Biochemist: A lysine sits in a short helical stretch of our target, among aspartate, glutamate and arginine neighbours, offering both a positive charge and a long aliphatic stem. The protein is a KTSC domain-containing protein from Paenibacillus, possibly just one domain of it, and the binder is an antibody Fv.

Target: MQMIPVSSVNIHSIGYDRTLYKLYIRFHTGATYIYLEVPSHVHAELMNAGSKGGYYADFIKERYRLCTMSF

Starting Fv: VH: QVQLVQSGAEVKETGESLNISCKVSGNISTDPLISWVRQMPGNGLEWMGRISLQKGITNYRPSFQGHVTISADKSTSTAYLQWRSLKASDTAMYYCARDRRVTVEGYTVTTGLDIWGQGTMVTVSS VL: EIVMTQSPLTLPVTPGAPASISCRSSQSLLDPDGNQDLDWYLQKPGQSPQLLIYLASRRASGVPDRFSGSGSGTDFTLKISRVEAEDVGVYYCMQTFRTRDFGQGTRLEIK

Structural biologist: Every structure and outcome here comes from a computational model, without experimental confirmation. Residues are numbered sequentially along each chain, not by an antibody scheme. Each mutant is built on the incumbent, the best design so far. That is initially the starting Fv, which the model cannot place reliably on the target.

Biochemist: What happens with light-chain p.Asp33Asn + p.Arg98Gln?

Structural biologist: The pair is expected to enhance affinity and becomes the incumbent. A defined pose appears, with light-chain Gln98 in CDR-L3 hydrogen bonding to the backbone of target Lys61 and Tyr64. Light-chain Asn33 in CDR-L1 grazes target Asn10, Phe27 and Thr29. Both replacements trade a charge for a neutral amide, which may be easier to bury, but their contributions are not separated here.

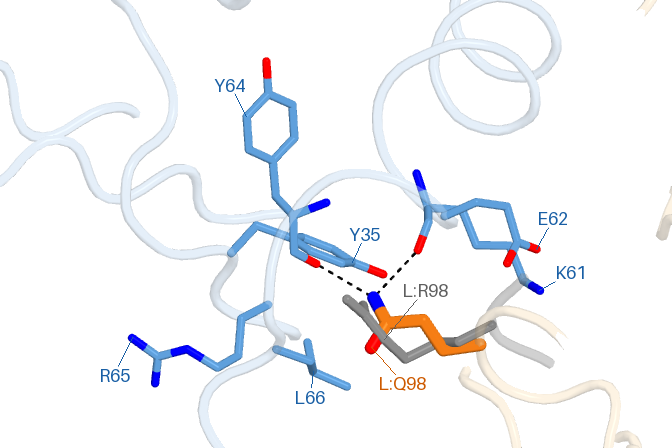
Light-chain p.Arg98Gln near target Lys61, Tyr64 and Leu66, with the old side chain gray, the new one orange and target residues blue. In every panel, a dashed line is a polar contact in that particular model; the discussion ignores those that don't recur across predictions.

Biochemist: And heavy-chain p.Thr110Val + light-chain p.Thr99Lys?

Structural biologist: This is expected to be a stronger binder, so both are kept. Heavy-chain Thr110 in CDR-H3 has no stable contact, whereas valine rests against target Ala57 and Asp58. Exchanging a hydroxyl for a methyl plausibly suits that helical surface. Light-chain position 99 loses its backbone hydrogen bond to target Glu62. Meanwhile, heavy-chain Ser52 and Lys55 settle against target Phe59, and heavy-chain Arg50 bonds to the backbone of target Asp58.

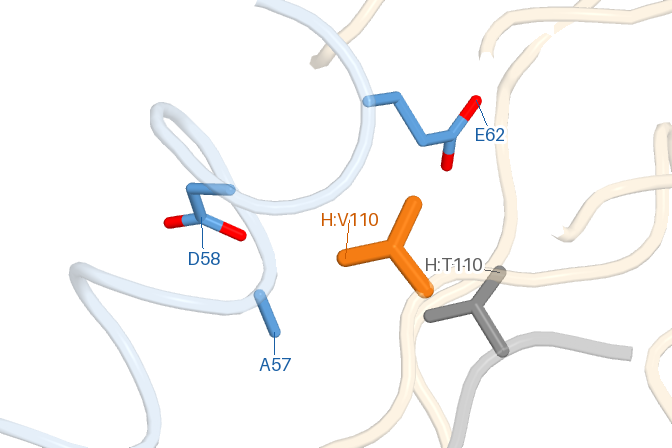
Heavy-chain p.Thr110Val with target Ala57, Asp58 and Glu62.

Biochemist: What about heavy-chain p.Asn59Ile + p.Glu105Asp?

Structural biologist: The calculation strongly favors it, and it takes over as incumbent. In CDR-H2, heavy-chain Asn59 bonds to the backbone of target Glu62 and leans on Arg63. Isoleucine gives up that bond but lies against both residues, probably exploiting their aliphatic stems. Heavy-chain position 105 only brushes target Val9 with either acid. Light-chain Lys99 and Arg100 also gain contacts with target Glu62. Isoleucine is the tempting explanation, though it is not tested alone.

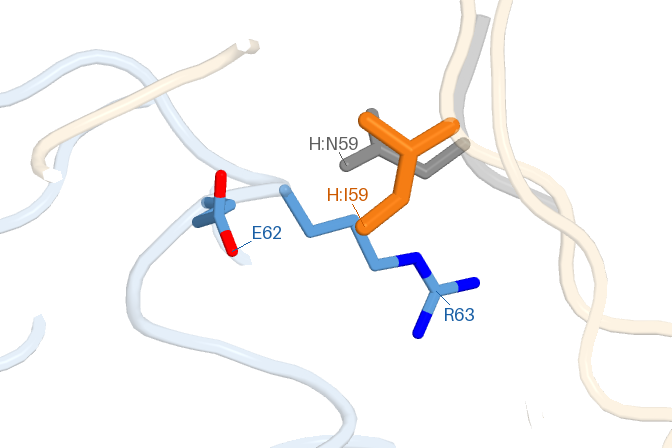
Heavy-chain p.Asn59Ile with target Glu62 and Arg63.

Biochemist: How does heavy-chain p.Arg50Glu + light-chain p.Pro32Ala fare?

Structural biologist: It is predicted to be severely damaging, and no reliable pose remains. In the incumbent, heavy-chain Arg50 forms a salt bridge with target Glu62 and bonds to the Asp58 backbone, so glutamate would put a negative charge beside acidic residues. Light-chain Pro32 normally nestles against target Phe27 and Tyr33. I suspect charge repulsion, but the pair cannot establish that.

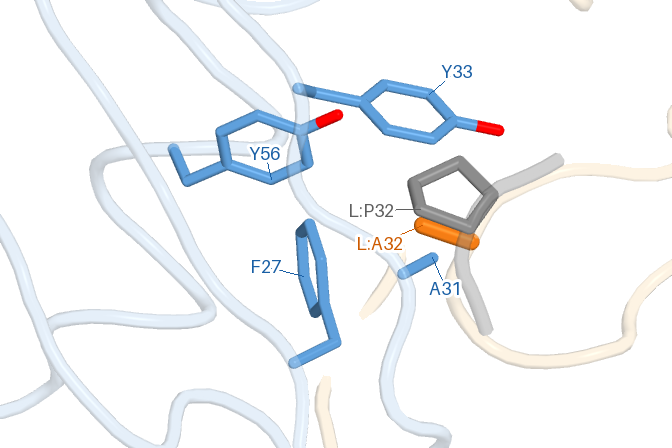
Light-chain p.Pro32Ala with target Phe27, Ala31, Tyr33 and Tyr56.

Biochemist: What does light-chain p.Thr96Ser + p.Arg100Tyr do?

Structural biologist: It is expected to reduce affinity sharply. Light-chain Thr96 has a backbone hydrogen bond to target Lys61, which serine scarcely reaches. Light-chain Arg100 lies against target Glu62 and pairs with its charge, while neutral tyrosine finds no lasting contact. Heavy-chain Ser52 and Lys55 also leave target Phe59. Weakened anchoring of CDR-L3 may therefore disturb the wider interface.

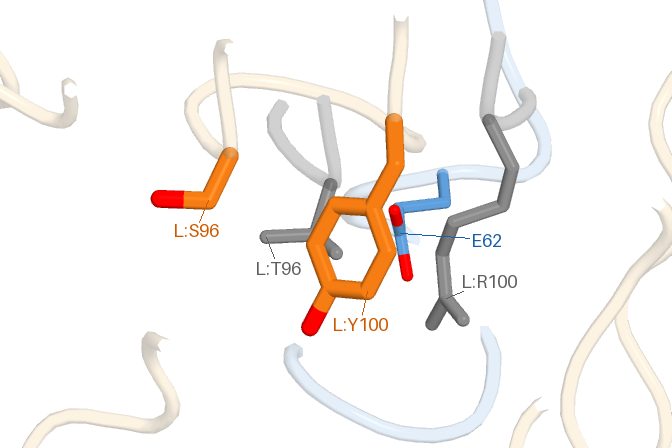
Light-chain p.Thr96Ser + p.Arg100Tyr with target Glu62.

Biochemist: And light-chain p.Gln98Arg on its own?

Structural biologist: This reversion is expected to be a much weaker binder. Glutamine bonds to the backbone of both target Lys61 and Tyr64. Arginine keeps the Tyr64 bond and gains contact with target Leu66, but loses the Lys61 bond, and light-chain Arg100 no longer lies against target Glu62. As a single replacement, it shows that glutamine matters in this background, perhaps because its shorter, neutral side chain fits the exposed backbone better.

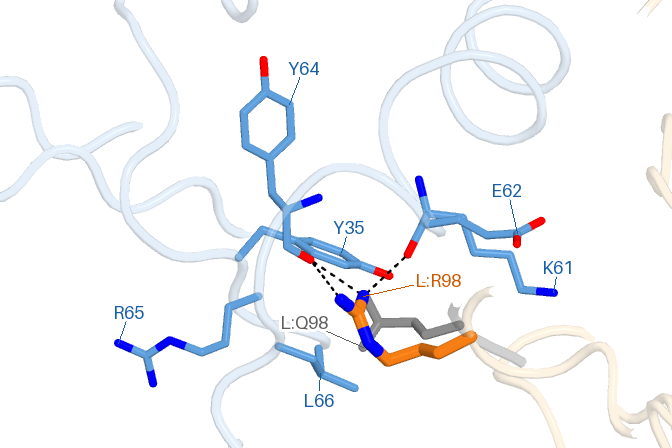
Light-chain p.Gln98Arg with target Tyr35, Lys61, Glu62, Tyr64, Arg65 and Leu66.

Biochemist: Take heavy-chain p.Tyr107Leu + light-chain p.Phe97Arg.

Structural biologist: That is strongly disfavored by the calculation. Leucine at heavy-chain 107 still covers target Val9 and Asn10, as tyrosine does. Light-chain Phe97, however, sits against target Tyr33 and Leu66 and has a backbone hydrogen bond to Lys61, and arginine only skims those residues. A charged, flexible side chain seems a poor substitute for the ring on this hydrophobic patch, even though light-chain Asp31 gains a salt bridge with target Lys61.

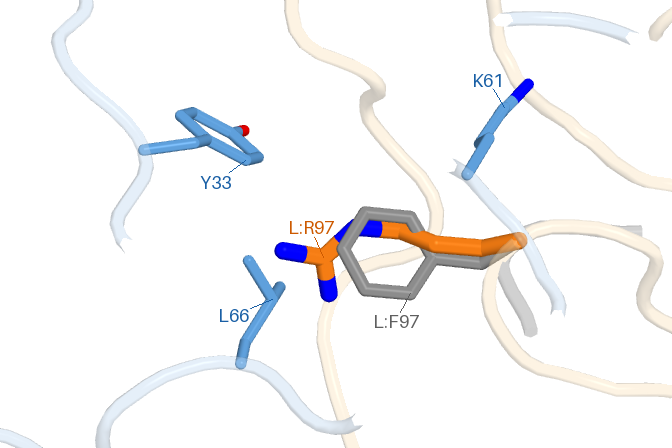
Light-chain p.Phe97Arg with target Tyr33, Lys61 and Leu66.

Biochemist: What comes of heavy-chain p.Arg101Gly + p.Thr108Ser?

Structural biologist: A large loss of affinity is predicted. Heavy-chain Arg101 forms a salt bridge with target Asp58, and heavy-chain Thr108 lightly touches target Gly53, Gly54 and Ala57. Neither new residue holds a contact. The pose shifts, and although heavy-chain Lys55 now pairs with target Asp58, it and heavy-chain Ser52 abandon target Phe59. The missing arginine could be responsible, as could extra flexibility in CDR-H3.

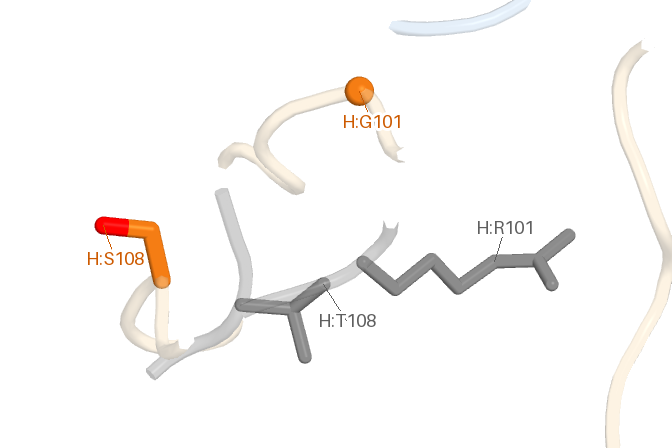
Heavy-chain p.Arg101Gly + p.Thr108Ser, with the old binder laid onto the new pose and no target residue close enough to draw.

Biochemist: And heavy-chain p.Asp105Tyr + light-chain p.Phe97Arg?

Structural biologist: Again, a much weaker binder is expected. Tyrosine at heavy-chain 105 merely brushes target Val9, like aspartate. Light-chain Arg97 loses the ring's close fit with target Tyr33 and Leu66, and backbone hydrogen bonds from light-chain Thr96 and Lys99 disappear. The same arginine now accompanies a large drop with different partners, which strengthens the case against it.

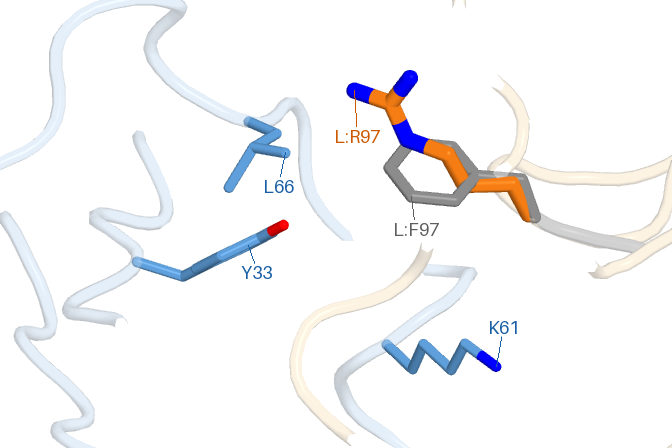
Light-chain p.Phe97Arg with target Tyr33, Lys61 and Leu66.

Biochemist: Where does light-chain p.Leu30Ile + p.Pro32Thr land?

Structural biologist: It is predicted to be very damaging. The replaced positions explain little: light-chain 30 still grazes target Tyr33, and threonine keeps proline's contacts with target Phe27 and Tyr33 and its backbone bond to Thr29. Next door, though, light-chain Asn33 loses its hydrogen bond to target Asn10 and its fit against Asn10 and Phe27. The beta-branched residues may reshape CDR-L1.

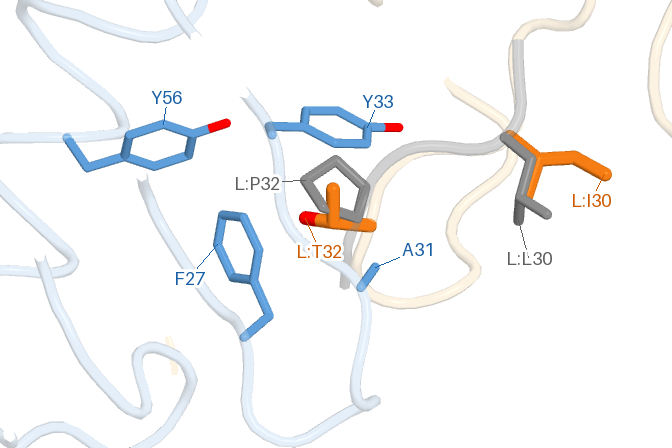
Light-chain p.Leu30Ile + p.Pro32Thr with target Phe27, Ala31, Tyr33 and Tyr56.

Biochemist: How about heavy-chain p.Tyr107Gly + p.Thr108Asn?

Structural biologist: This is expected to reduce affinity greatly. Asparagine sits closer to target Gly53 and Gly54 than threonine does, but glycine leaves target Val9 and Asn10 almost uncovered. Light-chain Asn33 also loses its bond to target Asn10, and light-chain Phe97 its backbone bond to Lys61. I infer that bulk at heavy-chain 107 helps support this edge, although the leucine mutant suggests bulk is no guarantee.

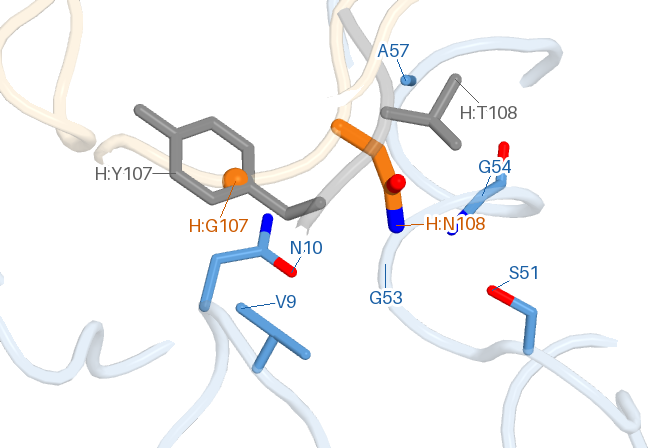
Heavy-chain p.Tyr107Gly + p.Thr108Asn with target Val9, Asn10, Ser51, Gly53, Gly54 and Ala57.

Biochemist: What of light-chain p.Pro32Ser + p.Phe97Asn?

Structural biologist: The calculation disfavors it heavily. Serine preserves proline's contacts and adds a backbone hydrogen bond to target Tyr33. Asparagine leaves the target's Tyr33 and Leu66 patch and only brushes Lys61, while light-chain Asn33 and Thr96 also lose contacts. That again points toward a hydrophobic ring at light-chain 97, though Phe97 is never replaced alone.

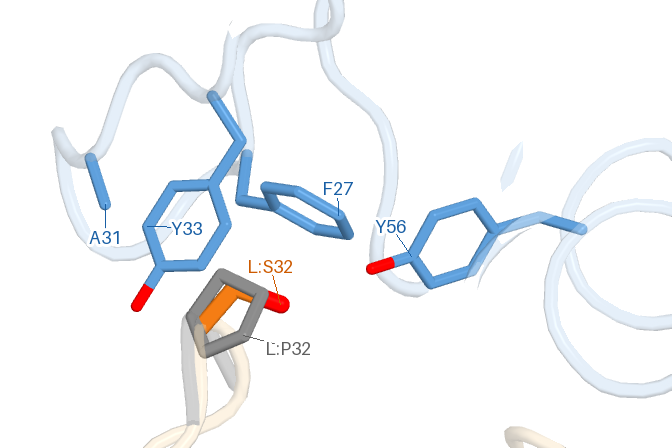
Light-chain p.Pro32Ser with target Phe27, Ala31, Tyr33 and Tyr56.

Biochemist: What does heavy-chain p.Arg100Leu do?

Structural biologist: It is predicted to be advantageous and becomes the incumbent. Neither arginine nor leucine at this CDR-H3 position makes steady contact with the target, so direct contacts do not explain the gain. Heavy-chain Leu33 in CDR-H1 newly meets target Asp58, hinting at an indirect effect on how the loops sit.

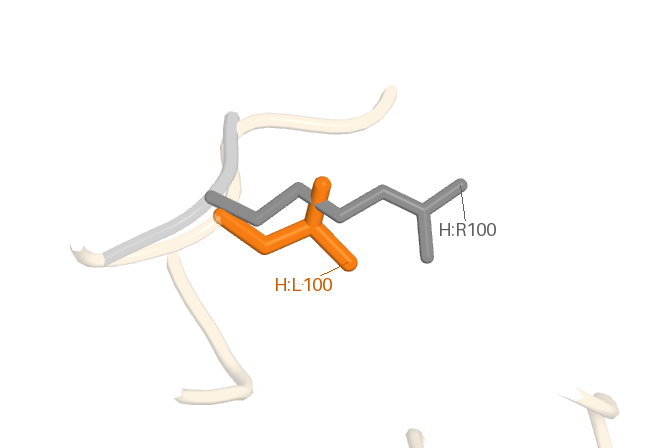
Heavy-chain p.Arg100Leu, with no target residue close enough to draw.

Biochemist: And light-chain p.Pro32Gly?

Structural biologist: It is predicted to be tolerated, with essentially no change, so the incumbent keeps proline. Glycine loses the side-chain contact with target Phe27 and Tyr33 but retains the backbone bond to Thr29. It and light-chain Leu30 gain backbone hydrogen bonds to target Tyr33, which may compensate. Proline thus seems dispensable here, so its removal alone need not explain the earlier losses.

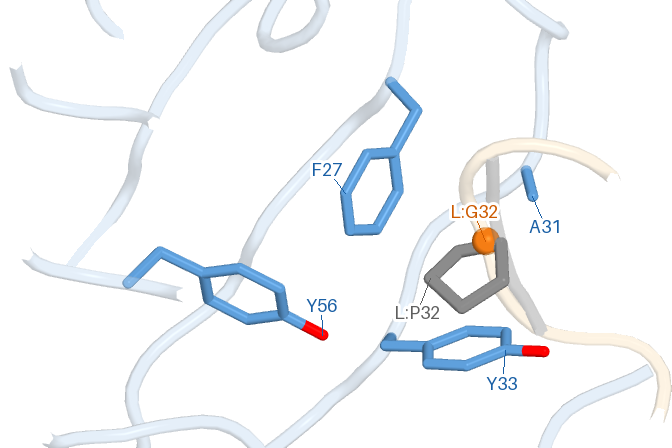
Light-chain p.Pro32Gly with target Phe27, Ala31, Tyr33 and Tyr56.

Biochemist: What happens with light-chain p.Pro32Glu + p.Asn33Tyr?

Structural biologist: A far weaker binder is expected. Glutamate keeps proline's contacts and adds a salt bridge to target Lys61 and hydrogen bonds to Tyr33 and Tyr56. The new tyrosine engages target Asn10 and Phe27 much as asparagine does. But heavy-chain Tyr107 moves from target Val9 toward Thr29, heavy-chain Val110 leaves Asp58, and light-chain Thr96 loses its bond to Lys61. The larger side chains may win local contacts at the expense of the overall fit.

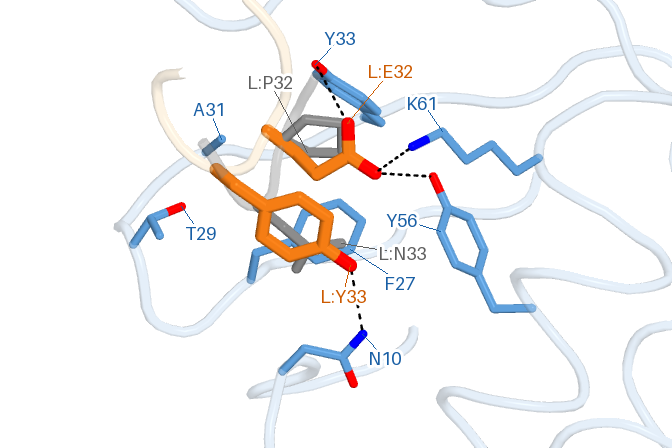
Light-chain p.Pro32Glu + p.Asn33Tyr with target Asn10, Phe27, Thr29, Ala31, Tyr33, Tyr56 and Lys61.

Biochemist: Which design is best overall?

Structural biologist: The one carrying heavy-chain p.Asn59Ile + p.Arg100Leu + p.Glu105Asp + p.Thr110Val and light-chain p.Asp33Asn + p.Arg98Gln + p.Thr99Lys. It is expected to be a far stronger binder than the start, and its interface is modelled with confidence.

Final Fv: VH: QVQLVQSGAEVKETGESLNISCKVSGNISTDPLISWVRQMPGNGLEWMGRISLQKGITIYRPSFQGHVTISADKSTSTAYLQWRSLKASDTAMYYCARDLRVTVDGYTVVTGLDIWGQGTMVTVSS VL: EIVMTQSPLTLPVTPGAPASISCRSSQSLLDPNGNQDLDWYLQKPGQSPQLLIYLASRRASGVPDRFSGSGSGTDFTLKISRVEAEDVGVYYCMQTFQKRDFGQGTRLEIK

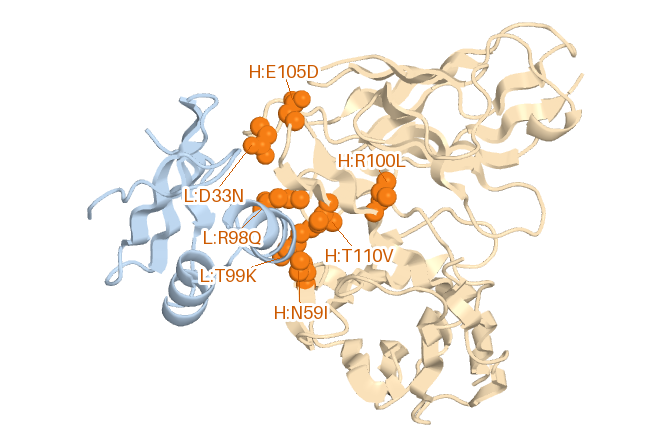
The whole final complex, with the target pale blue, the binder pale orange and side chains that differ from the start as orange spheres.

Biochemist: So what does this target want from a binder?

Structural biologist: The predictions favor a close fit around the target's helix from Ala57 to Arg63. Its acids are met by arginines: heavy-chain 101 at Asp58, and heavy-chain 50 and light-chain 100 at Glu62. Target Lys61 pairs with light-chain Asp37 and is held by hydrogen bonds from CDR-L3, where glutamine at 98 is clearly preferred to arginine.

Around those polar contacts, the calculation favors hydrophobic cover: light-chain Phe97 on target Tyr33 and Leu66, heavy-chain Ile59 on Glu62 and Arg63, heavy-chain Val110 on Ala57 and Asp58, and heavy-chain Tyr107 on Val9 and Asn10. Leucine is favored at heavy-chain 100, and proline or glycine serves at light-chain 32.

Most of the cautions rest on paired replacements. With that caveat, the predictions argue against removing the acid-facing arginines, making light-chain 97 polar, stripping the side chain from heavy-chain 107, or crowding CDR-L1 with larger residues.